# Reviewing a helical minibinder against a bacterial phosphocarrier protein

The target is a bacterial phosphocarrier protein, or possibly one domain of it.

Target sequence: MTEKVTRQLKIVNEKGLHARAAAKLVEVVEGFDATAEVSHNGQSASGDSIMGLLMLAAAKGSTIDVEIAGSDAEPLADAMAALVADRFGEDM

The binder is a helical minibinder of 86 residues.

Starting design: SRRNERIVARFRRDLRALAPRVANAPPEVVERVVEVAQEFLDELFEEEKRRVGGDEDAIRRLEREYEEPRRWVREFLERNAARNSR

Predicted complex (target, then binder):
Amino acid sequence: MTEKVTRQLKIVNEKGLHARAAAKLVEVVEGFDATAEVSHNGQSASGDSIMGLLMLAAAKGSTIDVEIAGSDAEPLADAMAALVADRFGEDM
Amino acid sequence: SRRNERIVARFRRDLRALAPRVANAPPEVVERVVEVAQEFLDELFEEEKRRVGGDEDAIRRLEREYEEPRRWVREFLERNAARNSR
Repeated sequence: MTEKVTRQLKIVNEKGLHARAAAKLVEVVEGFDATAEVSHNGQSASGDSIMGLLMLAAAKGSTIDVEIAGSDAEPLADAMAALVADRFGEDM
Repeated sequence: SRRNERIVARFRRDLRALAPRVANAPPEVVERVVEVAQEFLDELFEEEKRRVGGDEDAIRRLEREYEEPRRWVREFLERNAARNSR
């Protein structure tokens, strides 16, 4: 039994999942009553860990897999997708 | 900035949580962890430096603010790895 939401999010910003991007993603996750697990290339990290996300080394053009669970799973999934699609708020 | 101070504080917490894995990791993994951590701090510093423009006093304050976390990252990770690598 699972109430998990899954997404595949394509990285579209030039720097990929770098320092500022990871920090923003963690800030988004913290705003919801939910947890996220982010995976890339067979590695995974908690969505609340800046260092874990940085170690994934997700570059522009790659896809991250996100599993989200909790009472806020759907709105967190939407927020994460929006952030990634908005290039983490970066101009490029 | 106050926002980046909170981000750095969280980052230190994340590194503390990672310490047991670093203690048992090969040296090349430890060096990658140090490198990624330092690149994180460098990026935040450069972001803040751009925001203050050419204000030399503000830049010097930022340099002082980032000296301690940069030193902390290397010393912390090396301390946690050194016992197991000898």

The site is mostly helical. Target A19, A23, V26, I50, M51, L54 and M55 form a nonpolar surface, accompanied by charged R20, K24, E27 and E30 and the loop residues H18, D48 and S49. The binder faces it with its first two helices.

All structures and outcomes here are computed, by comparing predicted interfaces, rather than measured. Each variant is compared with the parent sequence, meaning the best design up to that point.

## L44V

Binder L44, in helix 2, only grazes target R20. With valine there, the variant ranks lower. V44 makes no lasting contact, and binder E43 stops packing on target H18. The shorter, β-branched side chain may support this end of the interface less well. The starting design remains the parent sequence.

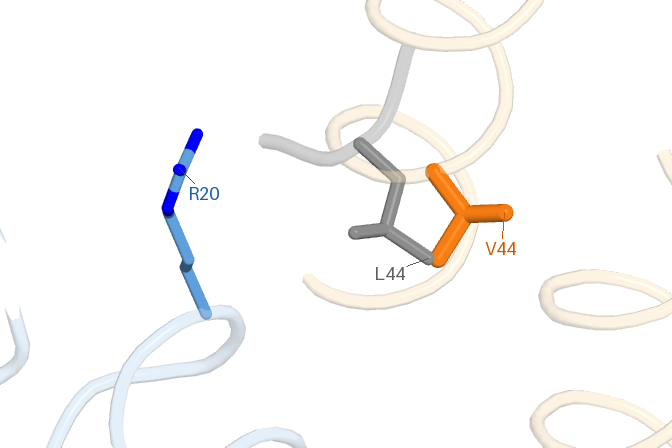
L44V is shown near target R20, with the old side chain in gray, the new one in orange and target residues in blue. Each close-up shows one of several predicted models, with close polar atoms joined by dashes; the text goes by what most predictions agree on, which may be fewer bonds.

## I7V, R10I, F11H and R32K

In helix 1, binder I7 packs on target A23, R10 lies against target V26 and I50 and forms a salt bridge with E30, and F11 rests on target M51. In helix 2, R32 touches target M55.

This variant ranks far lower and cannot be placed reliably on the target. Shrinking one nonpolar contact, making another polar and removing a salt bridge could each contribute, but their effects cannot be separated. None is kept.

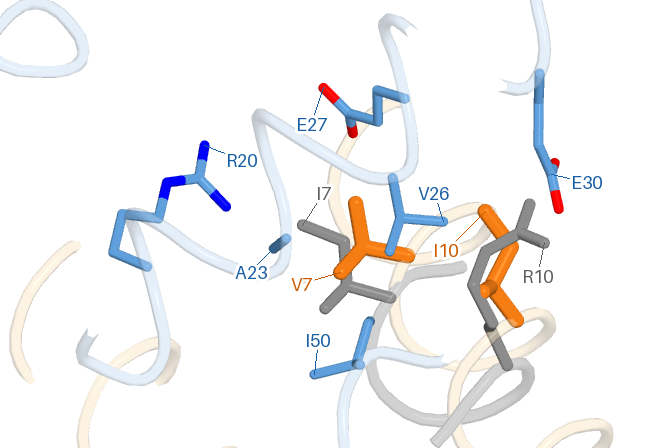
R10I and I7V are shown with target R20, A23, V26, E27, E30 and I50.

## V22N, P27R, V36I and L44Y

Binder V22 and P27 make no lasting contact with the target. In helix 2, V36 packs on target M51, L54 and M55, while L44 brushes target R20.

The combination ranks higher and becomes the parent sequence. I36 meets the same residues with a slightly larger side chain, and Y44 reaches target A23, while N22 and R27 stay out of contact. Helix 1 also adjusts: binder R3 and I7 now touch target E27, and I7 reaches target I50. Binder N4 loses its hydrogen bond to target R20, and binder L15 leaves target M51. Fuller packing at 36 and 44 is a plausible explanation, though no single change can be credited.

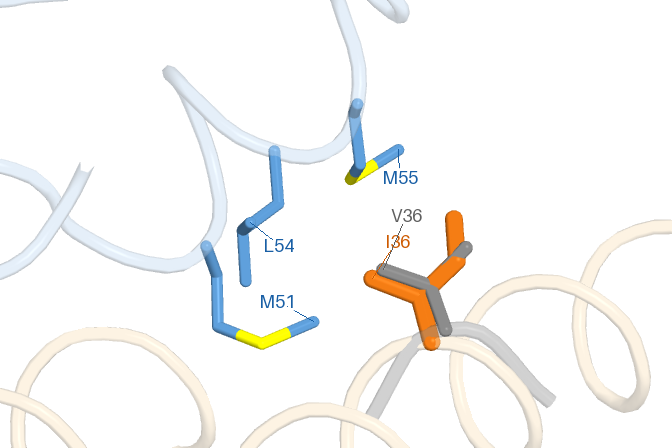
V36I is shown with target M51, L54 and M55.

## E65L

Binder E65 sits in helix 3 and has no steady contact with the target. Replacing it with leucine ranks far lower. L65 makes no contact either, yet binder I7 loses target A23 and E27, and binder R10 loses a salt bridge with target D48. The effect is presumably indirect, perhaps through the arrangement of the helices, and E65 stays.

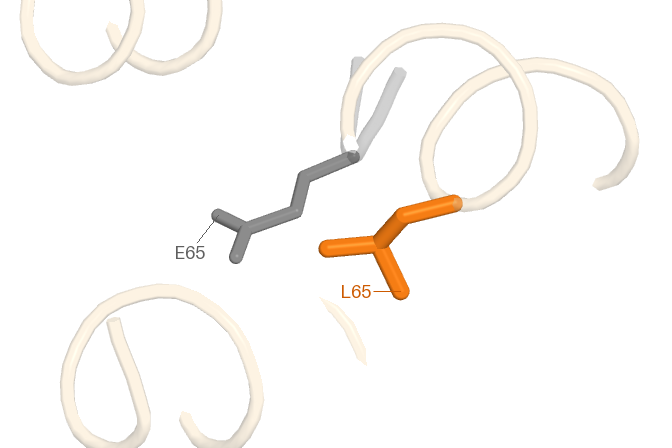
E65L is shown, with no target residue close enough to draw.

## R3N, A37V, E43S and Y44W

Binder R3 forms a salt bridge with target E27, although it also lies near the like charge of target R20. In helix 2, A37 packs on target M51 and Y44 on target A23. Binder E43 pairs with target K15, hydrogen-bonds to H18 and packs on A19.

The result ranks far lower, with no dependable model of the complex. Charge pairs are removed while close-packed positions grow, so lost attraction and crowding are both possible causes. The parent sequence stands.

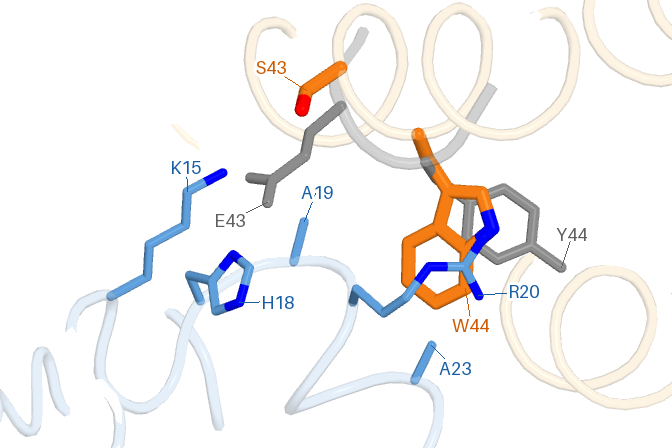
E43S and Y44W, laid onto the earlier design's pose, are shown with target K15, H18, A19, R20 and A23.

## R10L

Binder R10 packs along target V26 and I50, forms salt bridges with target E30 and D48, and hydrogen-bonds to the D48 backbone.

Leucine here ranks far lower and is dropped. L10 only skims target V26, E30 and I50. Binder I7 also loses target I50, binder R13 its salt bridge with target D48, and binder L18 its contact with target M55. New contacts, from binder V33 to target M51 and binder E43 to target R20, evidently do not compensate. Leucine cannot pair with acids, and in this sequence its arrival seems to unsettle the neighbouring contacts too.

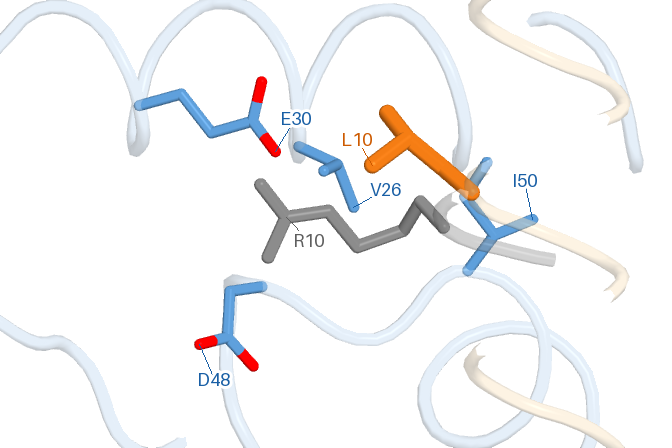
R10L is shown with target V26, E30, D48 and I50.

## R3M and F11I

Both positions are in helix 1, where binder R3 pairs with target E27 and F11 packs on target M51. The pair of changes ranks far lower, and the binder's placement becomes uncertain. Methionine cannot form the salt bridge, and isoleucine lacks the broad ring that suits a flexible methionine partner. Either loss might be responsible, and both original residues are retained.

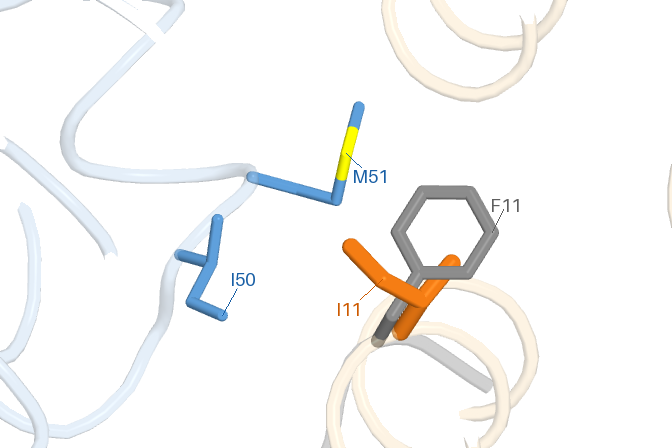
F11I is shown with target I50 and M51.

## R32H

In the parent sequence, binder R32 of helix 2 no longer has a steady contact with the target. With histidine, the design ranks far lower and yields no trustworthy binding pose. The contacts do not explain this result. R32 stays.

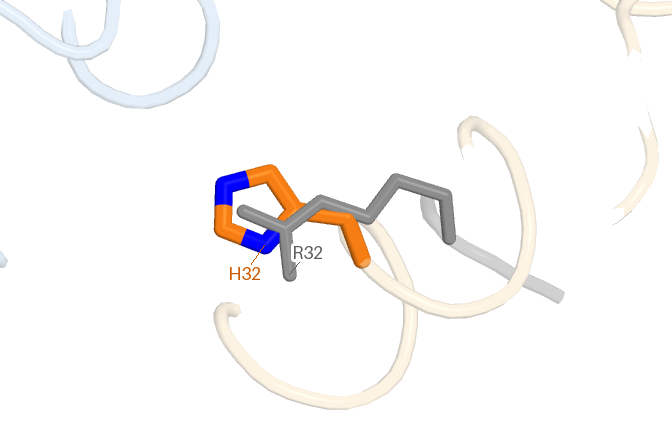
R32H is shown, with no target residue within drawing range.

## R10L, L18I, R32H and E47D

Binder R10 pairs with target E30 and D48, and L18, further along helix 1, packs on target M51 and M55. In helix 2, R32 is out of contact and E47 lies against target R20.

Together, these changes rank lower and are set aside. L10 packs only on target E30, I18 keeps only target M51, D47 scarcely reaches target R20, and H32 makes no contact. Binder L15 regains target M51, but binder I7 and R13 again lose target I50 and D48, respectively. Thinner contact along helix 1 may account for the drop. It is a smaller drop than either R10L or R32H causes alone, so these effects do not simply add.

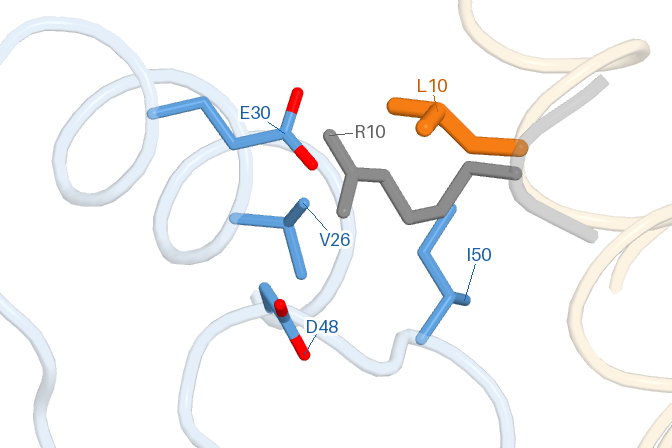
R10L is shown beside target V26, E30, D48 and I50.

## D14Y

Binder D14, in helix 1, packs on target S49 and M51 and hydrogen-bonds to the backbone of I50 and M51. The tyrosine variant ranks far lower, with no reliable pose. A small carboxylate is well suited to accepting hydrogen bonds from exposed backbone amides at the start of a helix. Tyrosine probably cannot reproduce that geometry and may be too large for the space. D14 is kept.

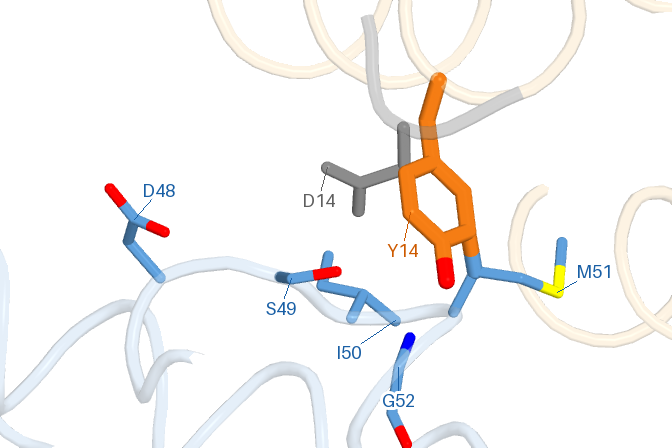
D14Y is shown with target D48, S49, I50, M51 and G52.

## I7A, A37P, F40W and E47Y

Binder I7 packs on target A23, E27 and I50. In helix 2, A37 touches target M51, F40 sits against target A19, I50 and L54, and E47 lies on target R20.

Ranking far lower, this variant has no convincing placement and is discarded. Alanine removes packing surface, proline tends to break a helix, tryptophan may overfill its space, and tyrosine removes a negative charge beside an arginine. Any of these could be enough.

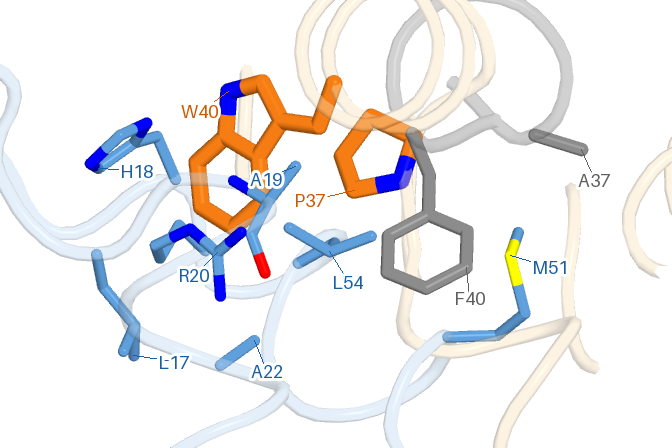
F40W and A37P, laid onto the earlier design's pose, are shown with target residues including A19, R20, M51 and L54.

## I7Y, D14I, F40W and E47G

Binder I7 and F40 pack on either side of target I50, D14 hydrogen-bonds to the backbone of target I50 and M51, and E47 touches target R20.

This set also ranks far lower, and the modelled complex is unreliable. Isoleucine cannot replace the hydrogen bonds of D14, the larger rings may crowd the interface, and glycine can weaken a helix. F40W has now appeared in two far lower variants, but never alone, so its own effect is unknown. The parent sequence is unchanged.

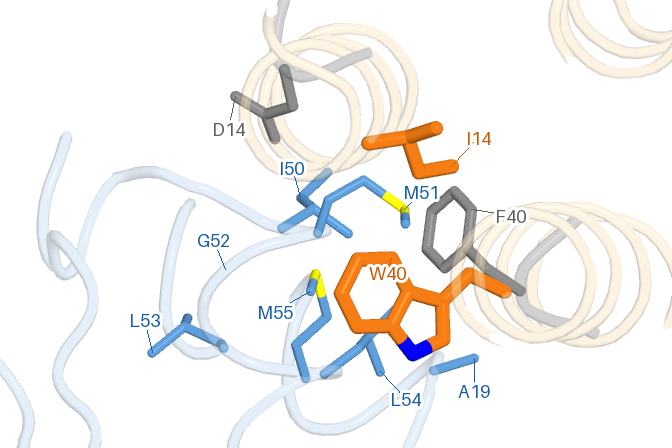
F40W and D14I, laid onto the earlier design's pose, are shown with target residues including A19, I50, M51 and L54.

## N4V

Binder N4, near the start of helix 1, has no lasting contact with the target in the parent sequence. Valine ranks higher, and the change is carried forward. V4 makes no steady contact either, so the interface offers no direct explanation. An effect on the binder's own structure is possible.

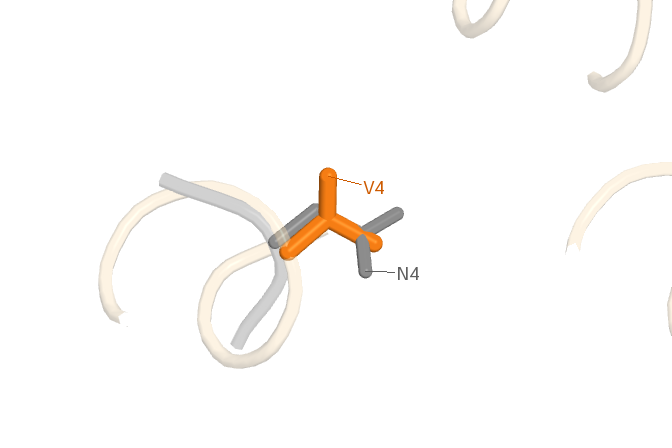
N4V is shown, with no target residue near enough to include.

## Y44F and E47D

In helix 2, binder Y44 packs on target A23 and E47 on target R20. Changing both ranks higher and gives a new parent sequence. F44 keeps the contact with target A23, suggesting that the tyrosine hydroxyl is dispensable, and D47 forms a salt bridge with target R20. The shorter acid may position its charge better here, although it scarcely reached that arginine in the earlier combination with R10L. Neither change is tested alone.

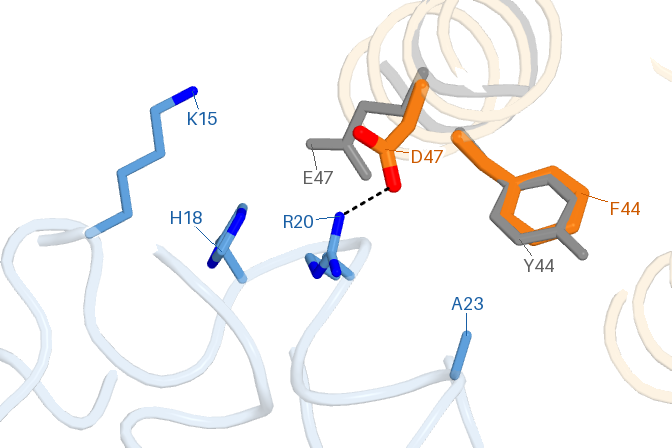
E47D and Y44F are shown with target K15, H18, R20 and A23.

## I7K

Binder I7 packs between target A23, E27 and I50. Lysine in its place ranks far lower, leaving the binding pose unresolved. Although target E27 offers an opposite charge, the position seems to need compact nonpolar bulk against A23 and I50. The change is not kept.

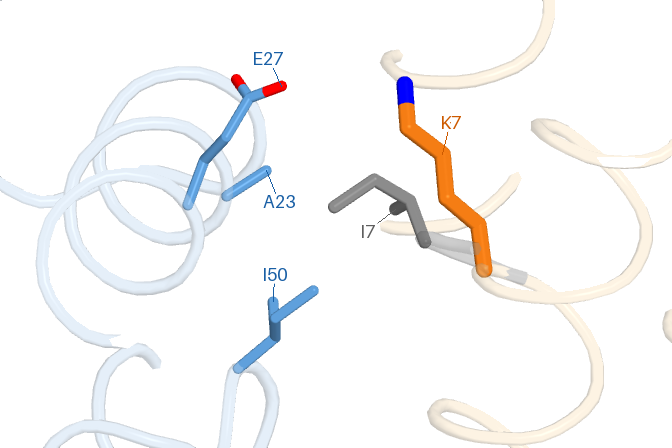
I7K is shown with target A23, E27 and I50.

## R10L and G53R

Binder R10 packs on target V26 and I50 and pairs with target E30 and D48. Binder G53 lies in a loop and has no steady target contact.

The variant ranks about level with the parent sequence, which stays. L10 only brushes target V26, E30, D48 and I50, and R53 makes no lasting contact. Unlike in the earlier R10L variants, the neighbouring contacts hold. The changes accumulated since then may make the salt bridges less necessary, or G53R may compensate indirectly.

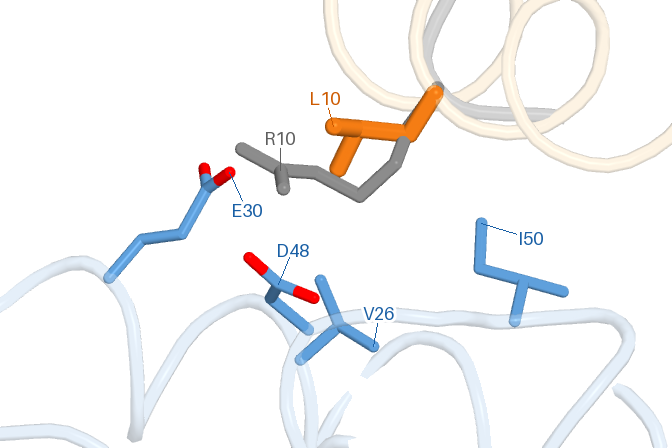
R10L is shown against target V26, E30, D48 and I50.

## R10K

Binder R10 reaches both target E30 and D48, including the D48 backbone, and lies along target V26 and I50. With lysine, the ranking is essentially unchanged, and R10 is retained. K10 keeps the packing on target V26 and the salt bridge with E30, but not the contacts with D48 and I50. Those lost contacts appear dispensable in this parent sequence, which agrees with its tolerance of R10L alongside G53R.

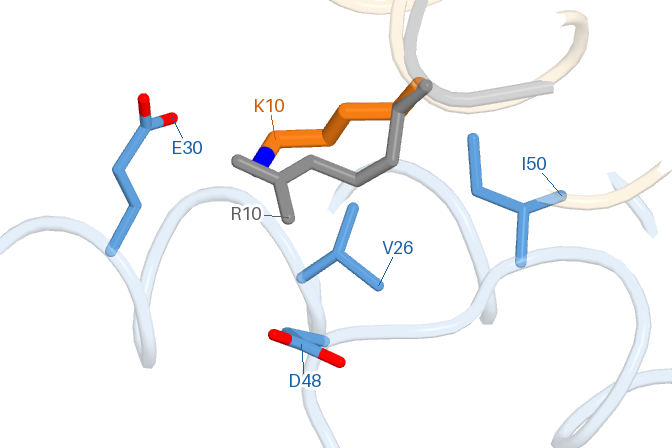
R10K is shown with target V26, E30, D48 and I50.

## I7T

Binder I7 lies against target A23, E27 and I50. The threonine variant ranks far lower and is not adopted. T7 barely reaches target I50, binder R3 loses its salt bridge with target E27, and binder R10 loses its polar bonds to target D48. Binder E43 gains a salt bridge with target K15, apparently too little to make up the difference. Threonine is β-branched like isoleucine but smaller and polar, so nonpolar bulk here probably helps seat the surrounding part of helix 1.

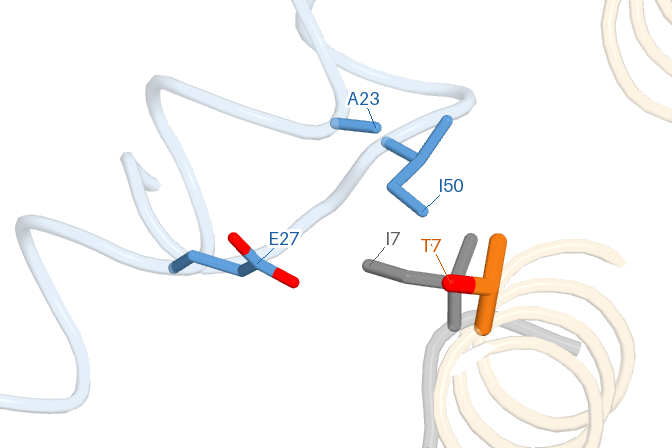
I7T is shown with target A23, E27 and I50.

## The resulting design

The best design is the parent sequence established by Y44F and E47D. Relative to the start, it carries N4V, V22N, P27R, V36I, L44F and E47D. It ranks far higher than the starting design, and its interface is predicted with confidence.

Final design: SRRVERIVARFRRDLRALAPRNANAPREVVERVVEIAQEFLDEFFEDEKRRVGGDEDAIRRLEREYEEPRRWVREFLERNAARNSR

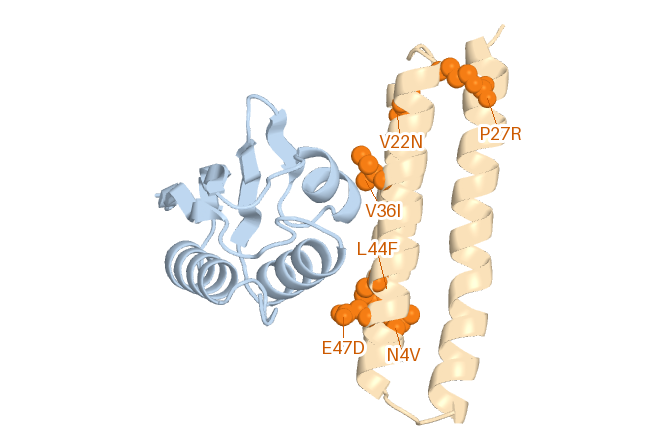
The whole final complex is shown with the target in pale blue, the binder in pale orange and the side chains that differ from the start as orange spheres.

## What this target wants from a binder

The predictions favor close nonpolar packing around target I50 and M51. Binder I7 covers target A23, E27 and I50, and every variant that replaces it ranks far lower, including the single changes to lysine and threonine. Binder F11, L18, I36 and A37 surround target M51, with I36 extending to L54 and M55. Binder F40 meets target A19, I50 and L54, and E43 also rests on A19. Binder position 44 does well with a phenylalanine or tyrosine ring on target A23, and less well with valine. Apart from I7, the evidence for these preferences comes mostly from combined changes.

Among polar contacts, the predictions favor a small acid at binder position 14, facing the backbone of target I50 and M51. Complementary charges line the edges: binder R3 with target E27, binder D47 with target R20, and binder R10 with target E30 and D48. Position 10 accepts lysine in the best design, whereas the cost of leucine depends on the rest of the sequence.

The predictions argue against a smaller or polar side chain at binder position 7 and a bulky one at 14. Tryptophan at 40 or 44 and proline at 37 are suspect, though never tested alone. Positions without a steady target contact also need checking, since E65L and R32H each rank far lower on their own, while N4V ranks higher.